Client: What surface of the target does the binder cover?

Consultant: A mostly helical patch on a DUF19 domain-containing protein from Araneus ventricosus, where lysines and an arginine lie among small polar and nonpolar side chains.

Client: The target sequence is: MNFLFLCAVCFFAVVHSETPSADELKKYYSCWEYAFCQDASSAKKIESCINTLKPKELQSYFQYLKKNYYSFNSDSFSGKITEYCSYDNDKKHDVFDKIFDANFGFLKKAGDEGNEGTQSRTAKAINCEYNVFQNLQSQGKCQKES

The starting binder, a 79-residue miniprotein, is: NFREKLFAMVESGDRERFIKLFSPVSPEAKEKAEAAYSAYEAGDEDAFEDALADLIQALILEDNFDELEDKKFPEYLAQ

The predicted pose of the binder on its target:
């Protein structure tokens, strides 16, 4: 067994782990809830992250979310936020988990289909949200779960 | 939305004015704005959308994000 080969694999994994795992992102539930339900400025930032996708890609994402993970009653983005923020904490957390499972499922779907553009933009949107969460945590607005 | 404003600003057709808006924000924002405008000029839709995505991400984390969206972008588009 070659230690240089093992080190190269670790190096490539670090370079390719620019996008966080679903499990890592799910530790940021309180940041998501804070942004959407308590701080309009942060909600605008997350919305801007989501709009990294082209309009047709975003339509496909919301159809994918609705079909495979969770269906909001409201069709509009602002209506979905209002609906989400009316939930109790357990439901907010459950729906958050489903949304981020959908985000990573959509990312995988784009990769499996060979759709490099959608895959790239979806990864960028996820990283954008992750960076917003980390910034809010650094400000003491929310906490990463253990 | 933020993306739509950026797209409209590029479509207004003034490269130097567009880039100048982002030069004081950060070197990364300037670089991504240049990449977006160059892809737009080349007619490469996927490259443009990717560069625009990079620009959005570079701007969202800046302290002046709200000023850009609420003041600078509307002023730019009003000409």
């Amino acid at each position: 067994m070659n230690f240089l080969f093992l080190c190269a694999v670790c190096f490539f994994a670090v370079v390719h782990s620019e996008t966080p795992s679903a499990d890592e992102l799910k530790k940021y539930y309180s940041c998501w809830e804070y942004a959407f339900c308590q701080d309009a400025s942060s909600a605008k930032k997350i919305e801007s992250c989501i709009n990294t996708l082209k309009p047709k890609e975003l339509q496909s994402y919301f159809q994918y979310l609705k079909k495979n993970y969770y269906s909001f009653n409201s069709d509009s983005f602002s209506g979905k936020i209002t609906e989400y923020c009316s939930y109790d904490n357990d439901k907010k957390h459950d729906v958050f988990d489903k949304i981020f499972d959908a985000n990573f499922g959509f990312l995988k779907k784009a990769g499996d289909e060979g759709n490099e553009g959608t895959q790239s933009r979806t990864a960028k949107a996820i990283n954008c949200e992750y960076n917003v969460f980390q910034n809010l945590q650094s400000q003491g607005k929310c906490q990463k779960e253990s | 939305n933020f993306r739509e404003k950026l797209f409209a600003m590029v479509e207004s057709g003034d490269r130097e004015r567009f880039i100048k808006l982002f030069s004081p924000v950060s070197p990364e924002a300037k670089e991504k704005a240049e990449a977006a405008y160059s892809a737009y000029e080349a007619g490469d839709e996927d490259a443009f959308e990717d560069a625009l995505a990079d620009l959005i991400q570079a701007l969202i984390l800046e302290d002046n994000f709200d000023e850009l969206e609420d003041k600078k972008f509307p002023e730019y588009l009003a000409q």

Consultant: All structures here, and every judgment of stronger, weaker or unchanged binding, are computed rather than measured.

Client: The first trial is D46E, in the binder's fourth helix. Does binding go down?

Consultant: No, predicted binding goes up, and this becomes the working design. Glu46 keeps the aspartate's salt bridges to target Lys54 and Arg121, while binder Leu61 gains contact with target Asn135. The extra carbon may let the charges meet more comfortably.

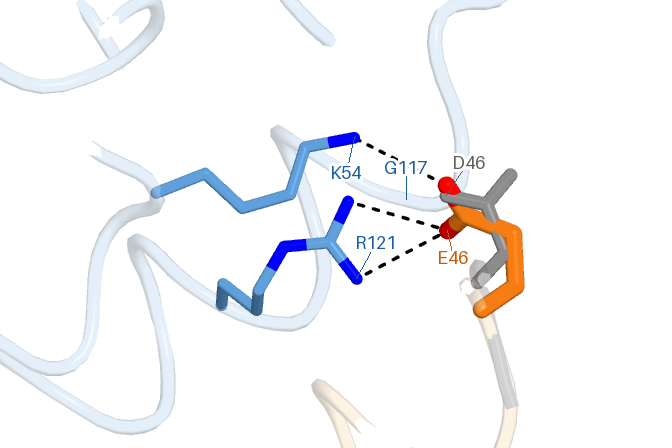
D46E, with the old side chain gray, the new one orange, and target Lys54, Gly117 and Arg121 blue. The close-ups each come from a single predicted structure, whose polar contacts are dashed; only those that persist from model to model count as bonds in the text.

Client: Is it correct that R3T, in the first helix, plus E49Q, in the fourth, outperforms the working design?

Consultant: No, predicted performance is on par, so neither is kept. Thr3 still meets target Asn51, and Gln49 still lies against target Lys54 and Arg121. Those preserved contacts may explain why losing two charges is tolerated.

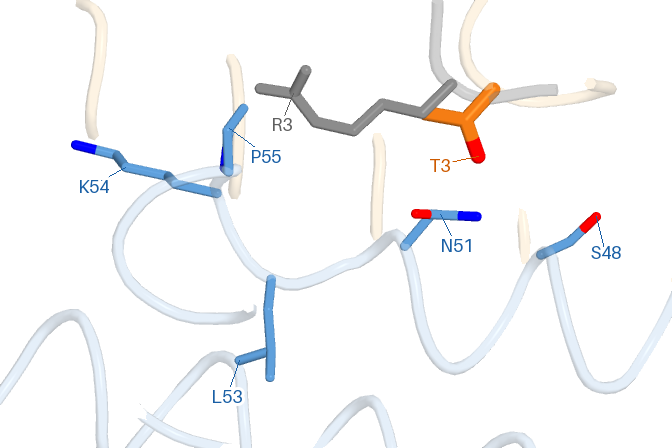
R3T beside target Ser48, Asn51 and Lys54.

Client: Would A53G, in the fourth helix, be preferred?

Consultant: No, the working design is predicted to bind better. Alanine's methyl group rests on target Thr52, which glycine hardly reaches. Glycine may also loosen the helix.

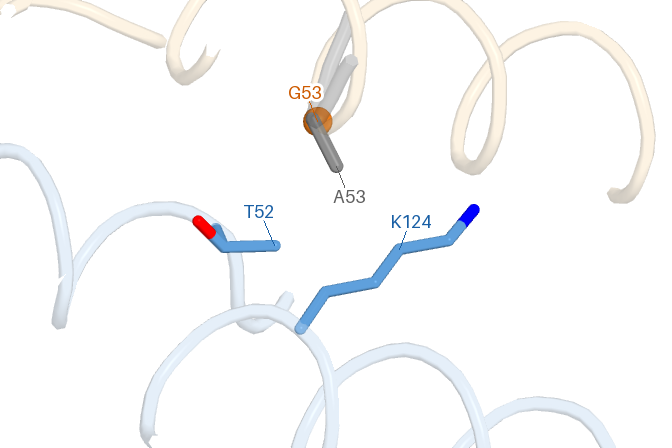
A53G beside target Thr52 and Lys124.

Client: After Q57F, in the same helix, does binding drop?

Consultant: Yes, predicted binding drops sharply. Gln57 only grazes target Lys124, Cys128 and Asn131, yet with phenylalanine the binder cannot be placed reliably. A rigid ring may not fit there.

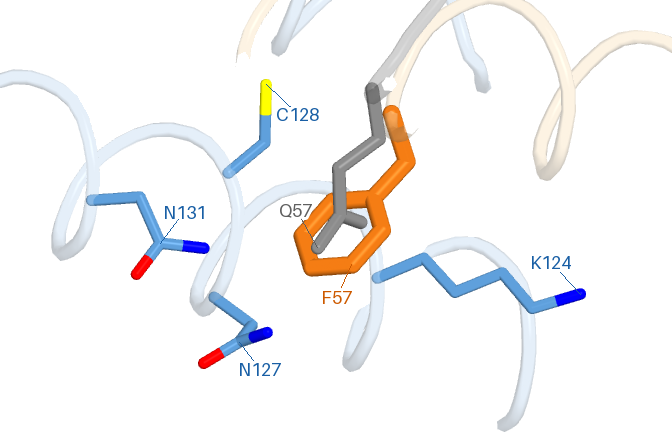
Q57F beside target Lys124, Asn127, Cys128 and Asn131.

Client: Does E46Y outperform the working design?

Consultant: No, it is predicted to underperform badly. The salt bridges to target Lys54 and Arg121 vanish, and tyrosine merely brushes target Glu116 and Gly117. This basic spot seems to need a negative charge.

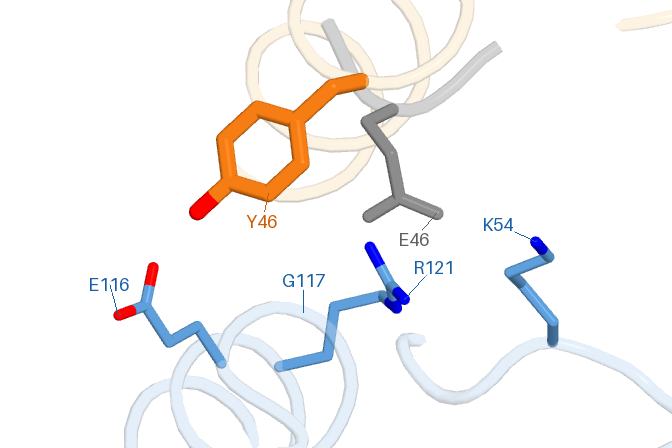
E46Y with target Lys54, Glu116, Gly117 and Arg121.

Client: Would D66R, in the fifth helix, be the better choice?

Consultant: No, the predictions favor the working design. Asp66 hydrogen-bonds to target Ser41, whereas arginine only leans against it. A positive charge near target Lys44 is probably unwelcome too.

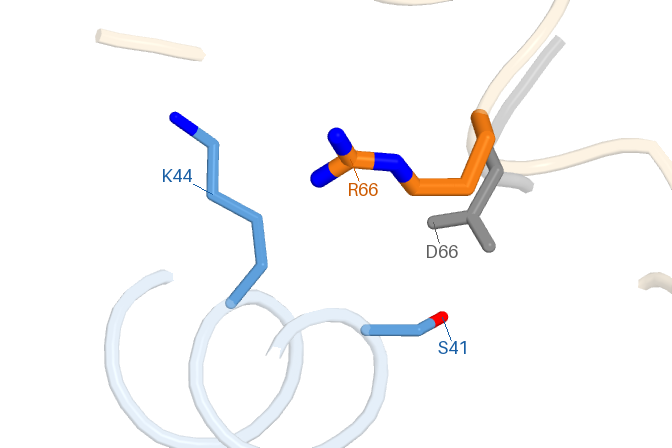
D66R beside target Ser41 and Lys44.

Client: Does binding fall with I60V and E69S, in the fourth and fifth helices?

Consultant: No, it is predicted to rise, and both replacements join the working design. Val60 retains isoleucine's contacts with target Lys45, Cys128 and Val132, and adds Cys49. Ser69, like the glutamate, scarcely reaches target Lys44. The smaller valine may settle better into this largely nonpolar spot, but the trial cannot divide the credit.

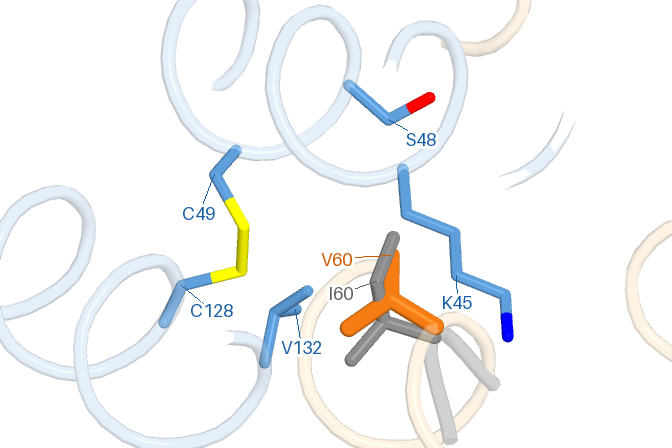
I60V among target Lys45, Cys49, Cys128 and Val132.

Client: Is it correct that A53Y beats this new working design?

Consultant: No, its computed performance is far poorer. Tyrosine keeps the contact with target Thr52 and hydrogen-bonds to the backbone of target Lys124, but binder Glu45 and Glu46 both lose their salt bridges to target Lys54. The ring's bulk probably shifts the binder.

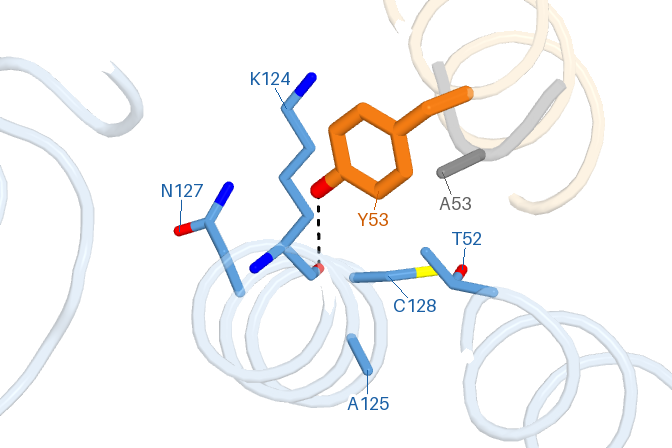
A53Y with target Thr52, Lys124 and Cys128.

Client: Would S69Y be preferred for engaging the target?

Consultant: No, neither version is predicted to bind better, so serine stays. Tyrosine lies against target Lys44, which serine only skims, but that extra contact apparently adds little.

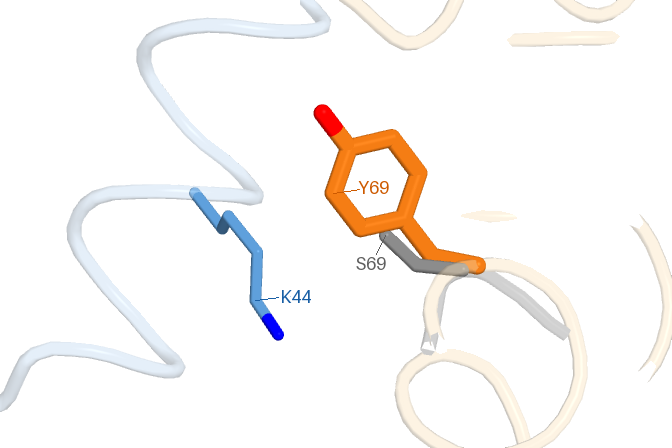
S69Y beside target Lys44.

Client: With A53Y and S69E together, does binding go down?

Consultant: Yes, predicted binding falls steeply. Glu69 forms a salt bridge with target Lys44, and Tyr53 reaches target Asn51 as well as Thr52. However, binder Glu45 loses its bridge to target Lys54, and binder Glu46 its bridge to target Arg121. Tyrosine is the likely cause, given its effect alone.

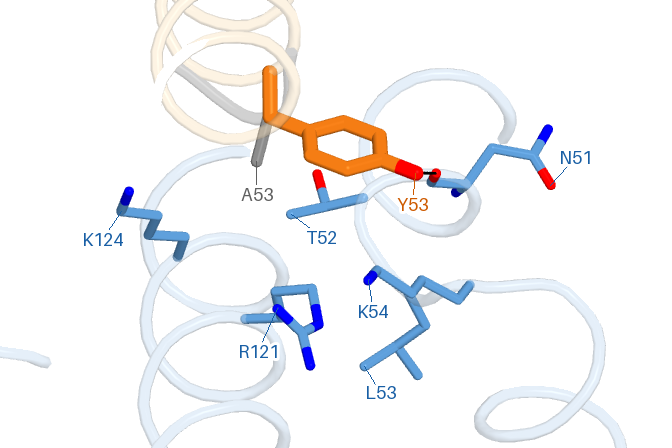
A53Y with target Asn51, Thr52, Lys54 and Arg121.

Client: Does R3M outperform the working design?

Consultant: No, it is modelled as much weaker. Methionine trades arginine's contact with target Asn51 for Thr52, and binder Leu61 leaves target Val132. Binder Glu49 actually gains salt bridges to target Lys54 and Arg121, so the contacts do not readily explain such a loss.

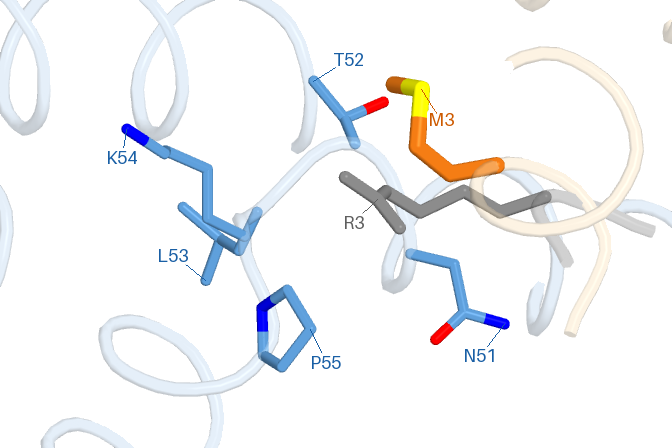
R3M beside target Asn51, Thr52 and Lys54.

Client: Would R3Q be preferred over the working design?

Consultant: No, the working design is expected to bind far better. Glutamine still touches target Asn51, though binder Leu61 again loses target Val132. The size of the penalty is unexplained, especially as threonine is tolerated here alongside E49Q.

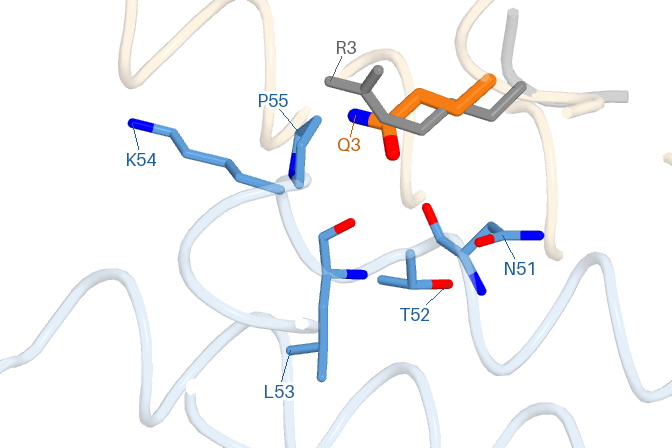
R3Q beside target Asn51, Thr52 and Lys54.

Client: Does binding decline with N1D, at the binder's tip, and I56M, in the fourth helix?

Consultant: Yes, the predicted decline is large. Asp1, like asparagine, hardly meets target Asn51. Ile56 sits on target Ser48 and Thr52, while methionine moves to Asn51, and binder Ala53 and Val60 lose target Thr52 and Val132 respectively. That suggests disturbed central packing, although neither replacement is isolated.

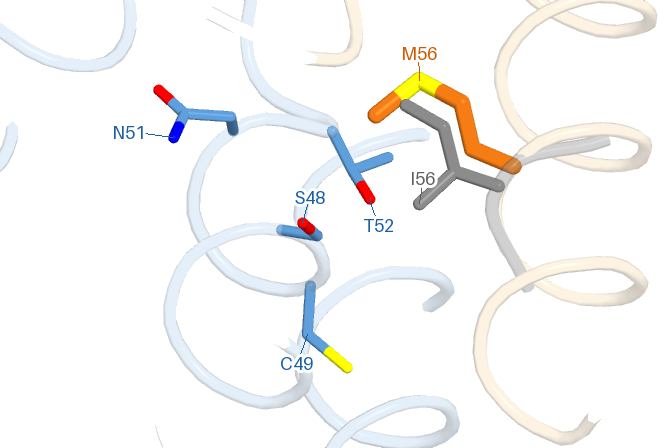
I56M with target Ser48, Cys49, Asn51 and Thr52.

Client: Is it correct that R3V with I56N outperforms the working design?

Consultant: No, it is predicted to underperform. Val3 stays against target Asn51. Asn56 gains hydrogen bonds to target Ser48 but gives up Thr52, and binder Glu46 loses its bridge to target Lys54. The polar bonds may not repay the lost packing, though either replacement could be responsible.

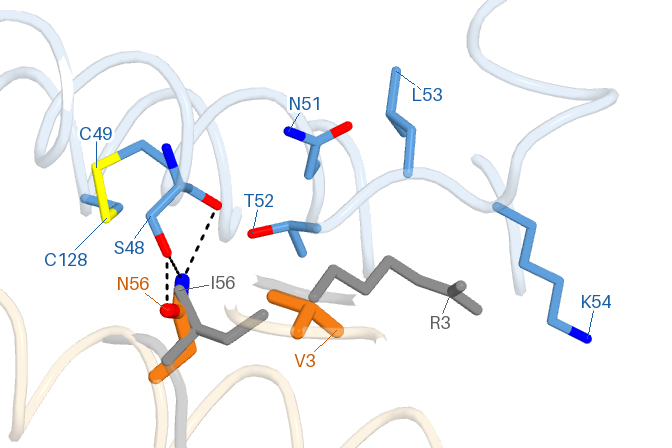
I56N and R3V with target Ser48, Asn51, Thr52 and Lys54.

Client: Would V60W be preferred?

Consultant: No, the predictions strongly favor the working design. Valine nestles among target Lys45, Cys49, Cys128 and Val132, while tryptophan yields no dependable bound arrangement. It is probably too large.

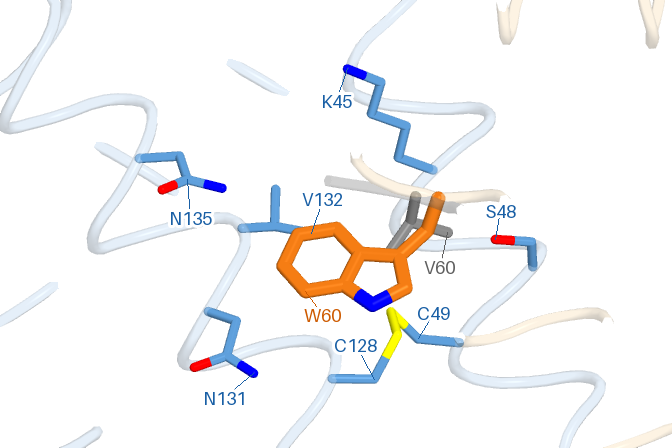
V60W among target Lys45, Cys49, Cys128 and Val132.

Client: After V60E, does binding go down?

Consultant: Yes, computed binding is far weaker, and again the binder's placement is uncertain. Although target Lys45 is close, burying a charge against the target's cysteines and valine is likely costly.

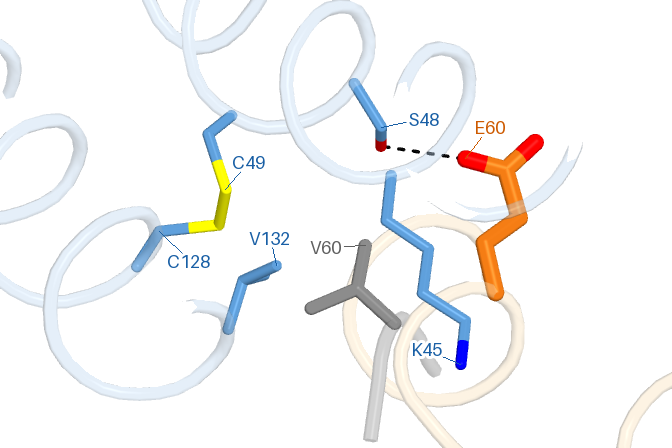
V60E among target Lys45, Cys49, Cys128 and Val132.

Client: Is it correct that Q57M outperforms the working design?

Consultant: Correct, it is predicted to bind better and is carried forward. Where glutamine now rests on target Cys128, methionine spans Lys124, Asn127 and Cys128, and binder Leu61 regains target Asn135. A flexible nonpolar chain can plausibly follow a surface that phenylalanine's ring cannot.

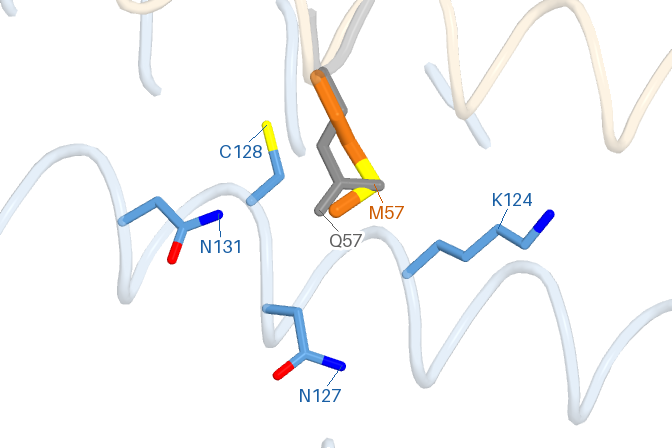
Q57M beside target Lys124, Asn127, Cys128 and Asn131.

Client: Would D66L be the better choice for engaging the target?

Consultant: No, the working design is predicted to bind far better. Asp66 by now has a salt bridge to target Lys44 as well as its hydrogen bond to Ser41. Leucine can make neither, which may be why no trustworthy complex emerges.

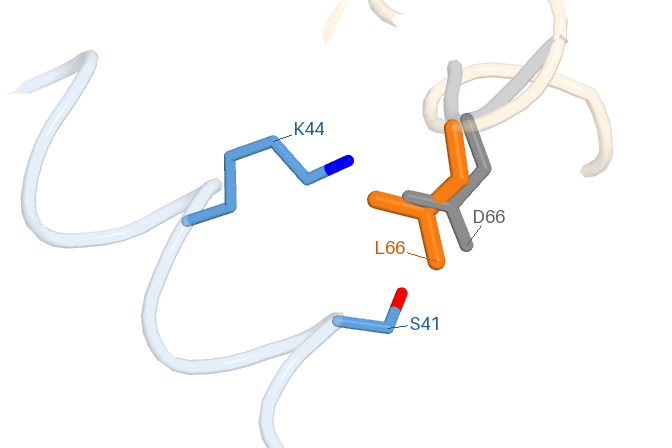
D66L laid onto the earlier design's pose, beside target Ser41 and Lys44.

Client: Does binding fall after D50M, in the fourth helix?

Consultant: Yes, predicted binding falls. Methionine spreads over target Gly117, Ser120, Arg121 and Lys124, but the salt bridge to Arg121 and the backbone hydrogen bond to Lys124 disappear. Charge pairing seems worth more here than broader contact.

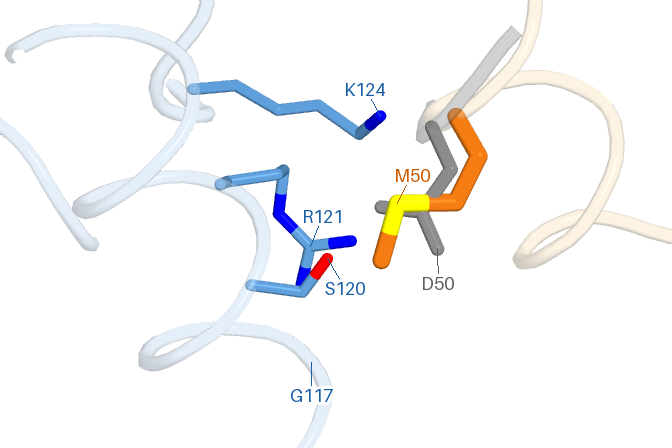
D50M with target Gly117, Ser120, Arg121 and Lys124.

Client: Which design is best overall?

Consultant: The one carrying D46E, Q57M, I60V and E69S. It is predicted to bind far better than the start, with a confidently modelled interface. Its sequence is: NFREKLFAMVESGDRERFIKLFSPVSPEAKEKAEAAYSAYEAGDEEAFEDALADLIMALVLEDNFDELSDKKFPEYLAQ

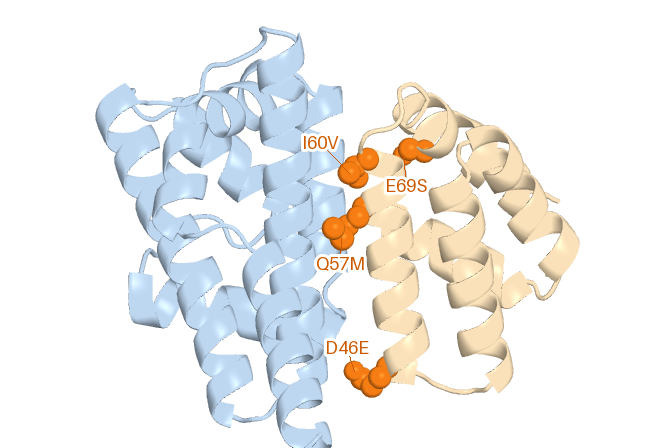
The whole final complex, with the target pale blue, the binder pale orange, and side chains that differ from the start as orange spheres.

Client: So what does this target want from a binder?

Consultant: The predictions favor acidic side chains on either side of a closely fitted nonpolar center, mostly carried by the binder's fourth helix. Binder Glu46 and Asp50 pair with the basic patch at target Lys54 and Arg121, and binder Asp66 with target Ser41 and Lys44. Binder Glu45, Asp54 and Asp70 add salt bridges, though no trial tests them.

In the binder's center, they favor small Ala53, flexible Met57 and compact Val60, and probably branched Ile56. Arg3 is safest retained, while position 69 appears tolerant. They disfavor aromatic rings at 53, 57 and 60, glycine at 53, an acid at 60, and removing the acids at 46, 50 or 66. Extra local contact is a poor predicted bargain when it costs those salt bridges.